User: The target is a MerR family transcriptional regulator from Bacteroidota, possibly just one domain of it: MQPEDVILVEEYCLNYAIEETFVFSLEEYGLVELVVANDRKWIPLHQLQVIEKFSHFYYELDINVDGIDAISHLLRKVETMQEEIRLLKSRLNVYEGRP

The starting design is an 85-residue minibinder: SSPEDRAKARAIIKELKAVRAELLRVLANDNASEQEVADVLQKAKDVFRAAHEQLRKMGNNDKDLKKALKDILKATRKVPKKFLQ

Predicted complex (target, then binder):
Amino acid sequence: MQPEDVILVEEYCLNYAIEETFVFSLEEYGLVELVVANDRKWIPLHQLQVIEKFSHFYYELDINVDGIDAISHLLRKVETMQEEIRLLKSRLNVYEGRP
Amino acid sequence: SSPEDRAKARAIIKELKAVRAELLRVLANDNASEQEVADVLQKAKDVFRAAHEQLRKMGNNDKDLKKALKDILKATRKVPKKFLQ
């Protein structure tokens, strides 16, 4: 286990004022992926930004995990559509001779 | 869950509510020192740890303890970030 790549769920929750059960609910819905090592659960550092965003929805906006899941699905669809637009524009630029 | 677990949870709920009230009072005081804020935050973190431990023992199923914990965490998240580092 490389500590610089993960943080213990318990430590993160204490330091960032988050319920452990909230984090486990996010995992249960497939919204975050936790690493299991030494019979403990760890948060990959690259997912902290996403967890902070979901925590804001949950604590500040009072959106439950079902709602966060729905929002996440919609956001993923928008991101996919934006990438498709980017790729089509890139192919159009090659076709028209643009740099 | 056992009657002992439920009794312990009720004690922790009372502590969470008391610390939450203290935290909100300190945060409302424009003249509160940085040390006063830090002291109440440390007290809050101690009770957070106890609450999480008790919830784990109860299979994360106690609704009243979850609610009390959520309420104080919402209040704690209102603290300026400089105090949370």

Where do they meet?

Advisor: Binder helices 2 and 3 lie against the target stretch from L14 to T21, and helix 3 also reaches target Y58, Y59, E60 and D62. The site mixes nonpolar surface with acidic side chains. Every structure and outcome here is a computed view of the interface, not a laboratory measurement.

User: What does K45V+R77M do?

Advisor: Predicted affinity is far lower, and the mutant has no reliable placement. Binder K45, on helix 2, only grazes target L14 and N15, whereas R77, on helix 3, hydrogen-bonds to the target Y16 backbone and forms a salt bridge with E60. Methionine replaces neither bond, a plausible cause, though the substitutions are not separated.

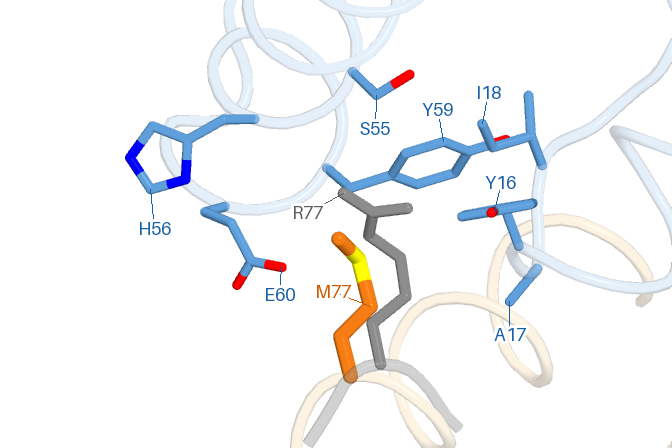
R77M overlaid on the earlier pose, with the old side chain gray, the new one orange, and target residues including Y16, A17 and E60 blue. In every panel, a dashed line is a polar contact in that particular model; a bond that most other predictions lack is treated as absent in the text.

User: And K81R?

Advisor: It gives higher predicted affinity and becomes the incumbent, the design that further substitutions build on. The helix 3 lysine hardly reaches target E52, while arginine rests against target Y16. Its flat guanidinium group may suit the aromatic ring.

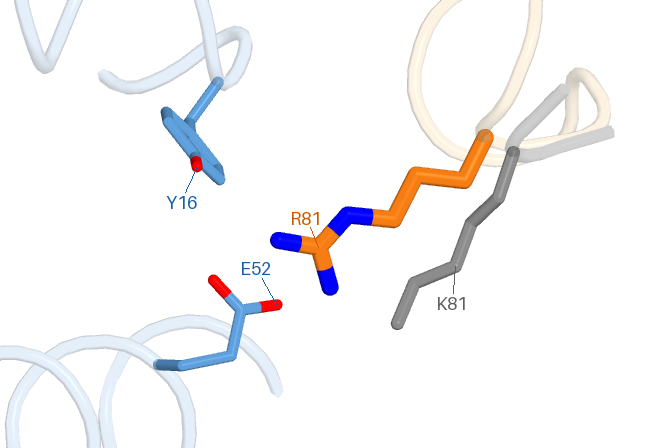
K81R with target Y16 and E52.

User: What about R56I+K66L?

Advisor: Predicted affinity is much lower, with no dependable pose. In the incumbent, R56 on helix 2 forms salt bridges with target E10 and E20, and K66 on helix 3 brushes target E19 and T21. Removing positive charges beside these acids probably hurts.

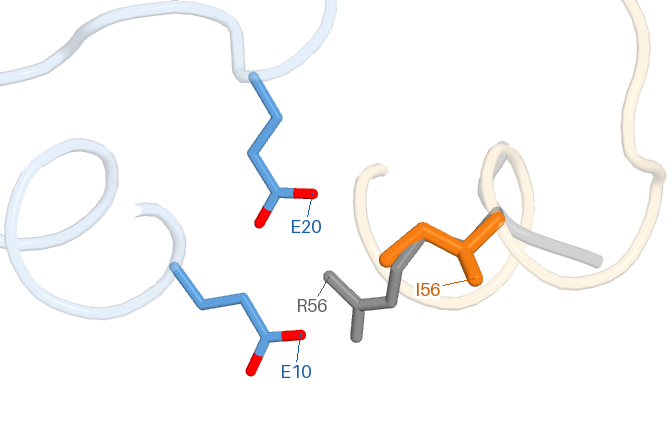
R56I laid onto the earlier pose, with target E10 and E20.

User: How does N60L+K70N fare?

Advisor: This mutant is far lower in predicted affinity and cannot be placed confidently. The binder's loop residue N60 ordinarily touches target T21, and its helix 3 K70 lies against target E19, Y58 and Y59. Asparagine may be too short to replace that lysine, though the loop change could also matter.

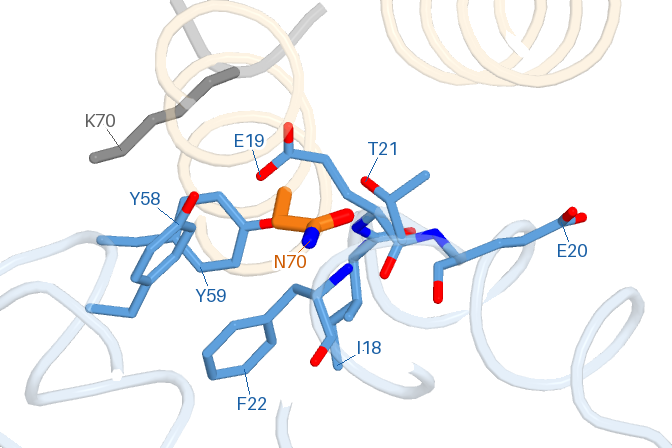
K70N on the earlier pose, near target E19, Y58 and Y59.

User: What happens with F48M+P80K?

Advisor: Predicted affinity is higher, so both join K81R in the incumbent. On helix 2, methionine only skims target L14, where phenylalanine packs against it. On helix 3, proline has no steady contact, but lysine hydrogen-bonds to the target N15 backbone. Binder R77 also picks up packing against target A17. The new bond and the removal of a helix-disrupting proline may help, but neither substitution is tested alone.

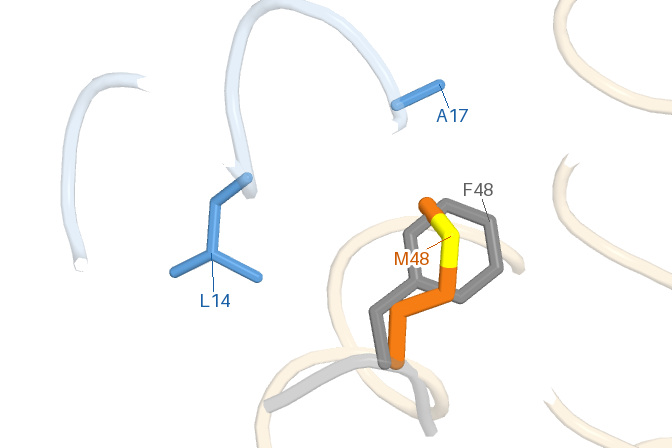
F48M with target L14 and A17.

User: And R49K+R56E?

Advisor: The pair leaves predicted affinity far lower and the pose uncertain. Binder R49, on helix 2, normally leans on target L14, and lysine at least keeps its charge. R56E reverses the charge facing target E10 and E20, likely turning attraction into repulsion.

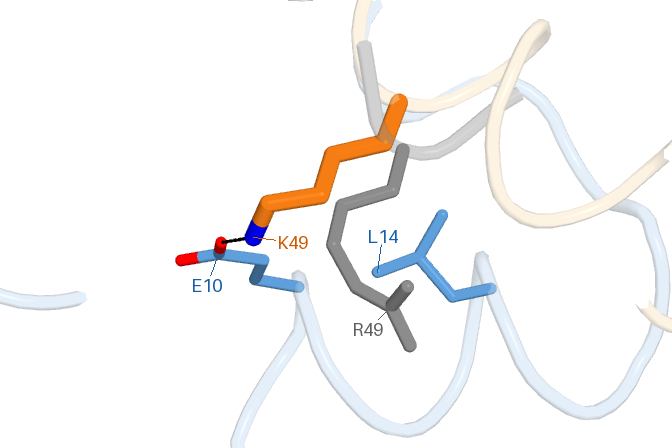
R49K with target E10 and L14.

User: What does K66H+T76M give?

Advisor: Much lower predicted affinity. Histidine packs against target T21, which lysine only brushes, and methionine keeps threonine's contact from helix 3 to target A17. Binder M48 even gains packing with target L14, and R77 a hydrogen bond to target S55. These contacts do not explain the loss.

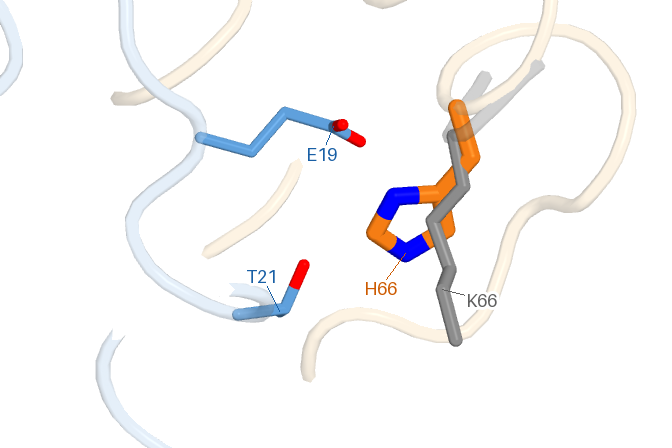
K66H with target E19 and T21.

User: How about R49Y+L73W?

Advisor: Predicted affinity is far lower, and no convincing pose emerges. Binder L73, on helix 3, nestles among target A17, I18, E19 and Y59, where tryptophan may be too bulky. Tyrosine could also disturb the contact between binder position 49 and target L14.

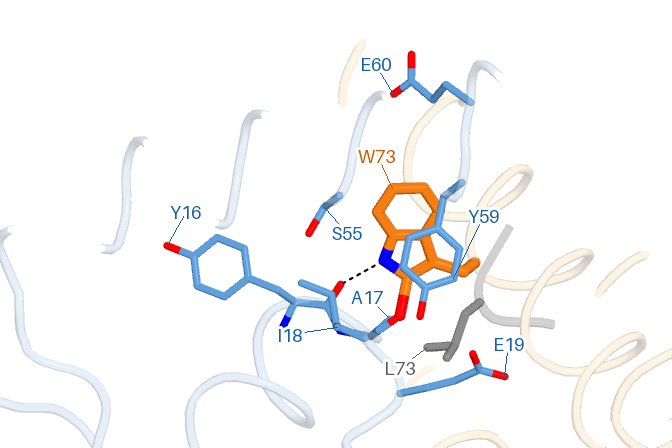
L73W among target residues including A17, I18, E19 and Y59.

User: And L16M+H52Q?

Advisor: With higher predicted affinity, this mutant becomes the incumbent. Binder position 16, on helix 1, has no steady target contact before or after. On helix 2, glutamine keeps histidine's packing and backbone hydrogen bond with target E20, and adds a bond to the target I18 backbone. Its amide can both donate and accept, which plausibly explains the gain, although L16M may contribute indirectly.

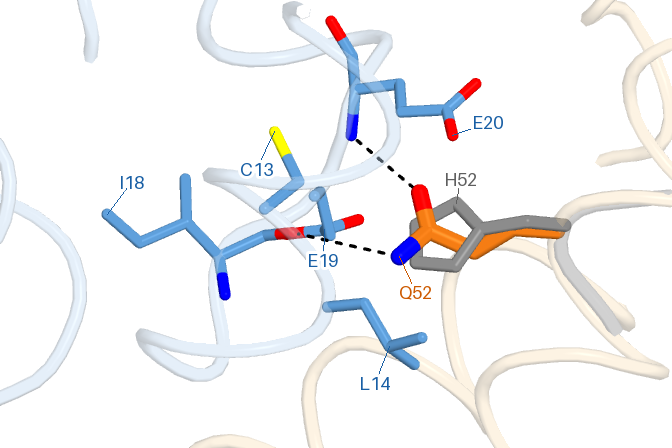
H52Q beside target I18, E19 and E20.

User: What comes of K80M+R81K?

Advisor: Predicted affinity ends up far lower, without a trustworthy pose. In the incumbent, K80 bonds to the target N15 backbone, and R81 now forms a salt bridge with target E60. Methionine's side chain cannot donate that hydrogen bond, and lysine at 81 undoes an earlier gain, so both may cost something.

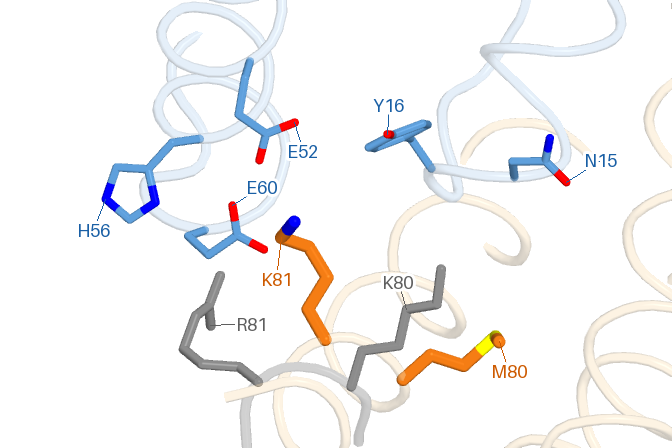
K80M+R81K overlaid on the earlier pose, near target N15, Y16 and E60.

User: What about K74I+R77V?

Advisor: Predicted affinity is much lower, and the binder's placement is unresolved. Binder K74 and R77, both on helix 3, normally lie against target Y59 and pair with target D62 and E60, respectively. Isoleucine and valine lack the charge and reach for those salt bridges, and their branching may also weaken the helix.

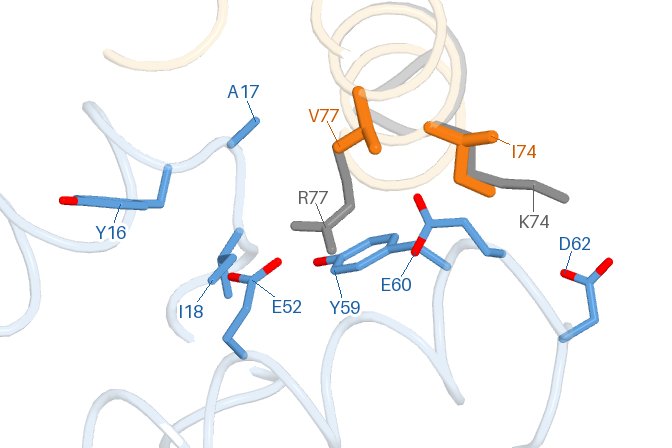
K74I+R77V on the earlier pose, near target Y59, E60 and D62.

User: How does K45I+R77N do?

Advisor: It has far lower predicted affinity and no settled pose. In this incumbent, K45 packs against target L14 and hydrogen-bonds to N15, a bond isoleucine cannot make. Asparagine is polar but probably too short to span the target Y16 and A17 backbone and E60 as binder R77 does.

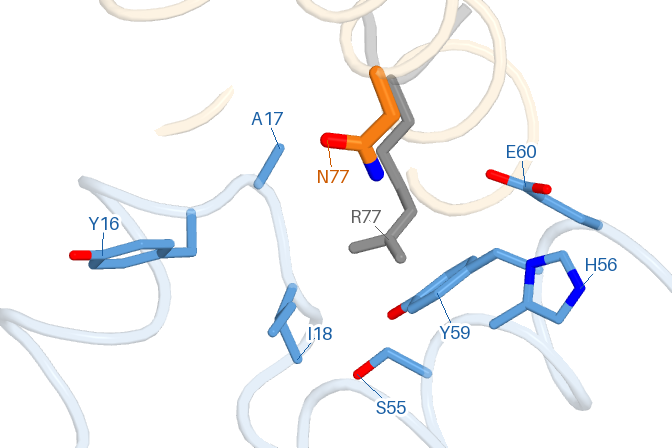
R77N near target Y16, A17, Y59 and E60.

User: And Q52K+K70N?

Advisor: Predicted affinity comes out far lower, with the pose in doubt. Lysine lacks the amide that suits binder Q52 to the target I18 and E20 backbone, while asparagine shortens the side chain lying along target Y58 and Y59. Both mutants containing K70N fare badly, but neither isolates it.

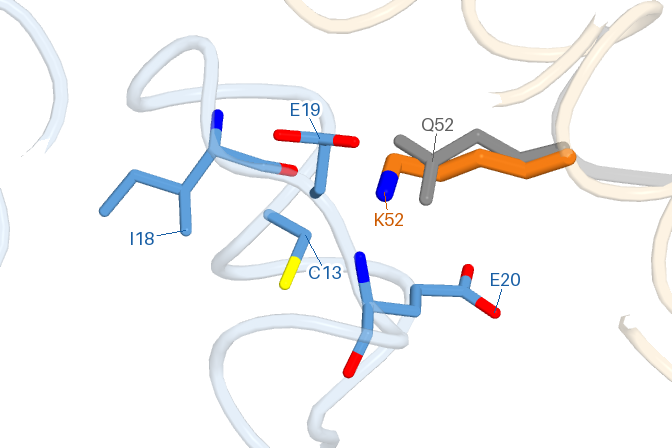
Q52K laid onto the earlier pose, near target I18, E19 and E20.

User: What does K45D do?

Advisor: On its own, it makes predicted affinity far lower. Aspartate loses lysine's hydrogen bond to target N15 and scarcely reaches L14, and binder R77 stops packing against target S55. A short, negative side chain seems poorly suited to this edge of an acidic site.

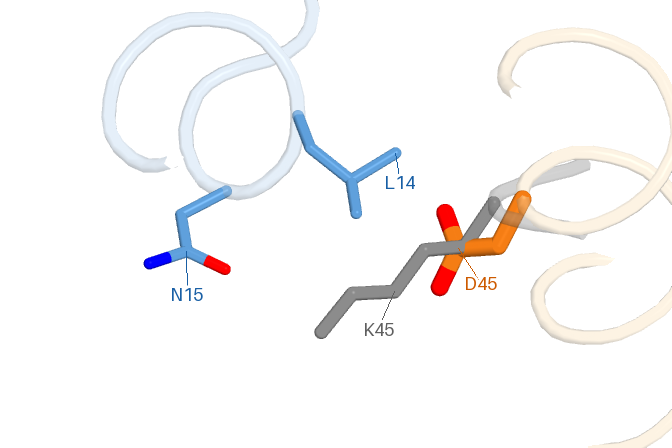
K45D with target L14 and N15.

User: How about R6K?

Advisor: Predicted affinity is essentially unchanged, and the incumbent stays. Neither side chain at this helix 1 position makes steady contact with the target, and the charge is conserved. Binder K45 loses its packing against target L14, apparently at little cost.

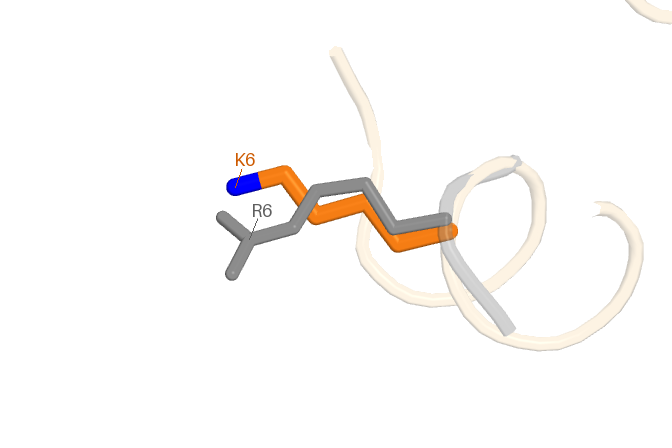
R6K, with no target residue close enough to draw.

User: And K66R+L73F?

Advisor: Predicted affinity is lower, so neither is kept. Arginine only grazes target E19 and T21, whereas the incumbent's K66 packs against T21. Phenylalanine keeps leucine's neighbors, and binder R77 gains a hydrogen bond to target S55, but binder Q52 loses its bond to the target I18 backbone. The larger ring may shift the fit, though K66R could share the blame.

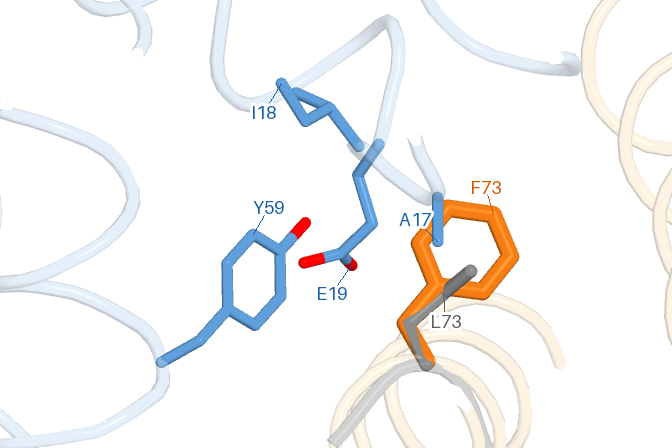
L73F with target A17, I18, E19 and Y59.

User: Which design comes out best overall?

Advisor: The one carrying L16M+F48M+H52Q+P80K+K81R, which has a confidently modelled interface and far higher predicted affinity than the start: SSPEDRAKARAIIKEMKAVRAELLRVLANDNASEQEVADVLQKAKDVMRAAQEQLRKMGNNDKDLKKALKDILKATRKVKRKFLQ

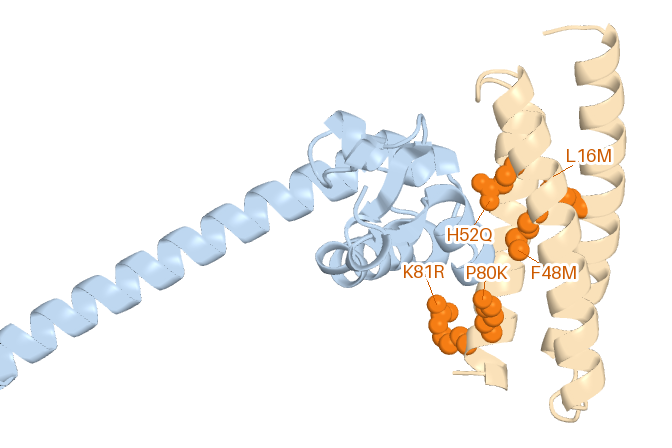
The final complex, with the target pale blue, the binder pale orange, and side chains that differ from the start as orange spheres.

User: What does this target want from a binder?

Advisor: The predictions favor long, positive side chains facing the target's acids: binder R56 at target E10 and E20, K74 at D62, and R77 and R81 at E60. They also favor side chains that hydrogen-bond to the target backbone: binder Q52 to I18 and E20, R77 to Y16 and A17, and K80 to N15.

For packing, they favor a moderately sized nonpolar residue, leucine, at binder position 73, with binder K70 stretching along target Y58 and Y59 and binder K45 reaching target L14 and N15.

They disfavor acids at binder positions 45 and 56, aromatic rings at 73, and neutral replacements for the interface lysines and arginines. Among the interface substitutions, only K81R and K45D are isolated, so the other preferences are inferred from pairs. Extra contacts alone do not ensure higher predicted affinity.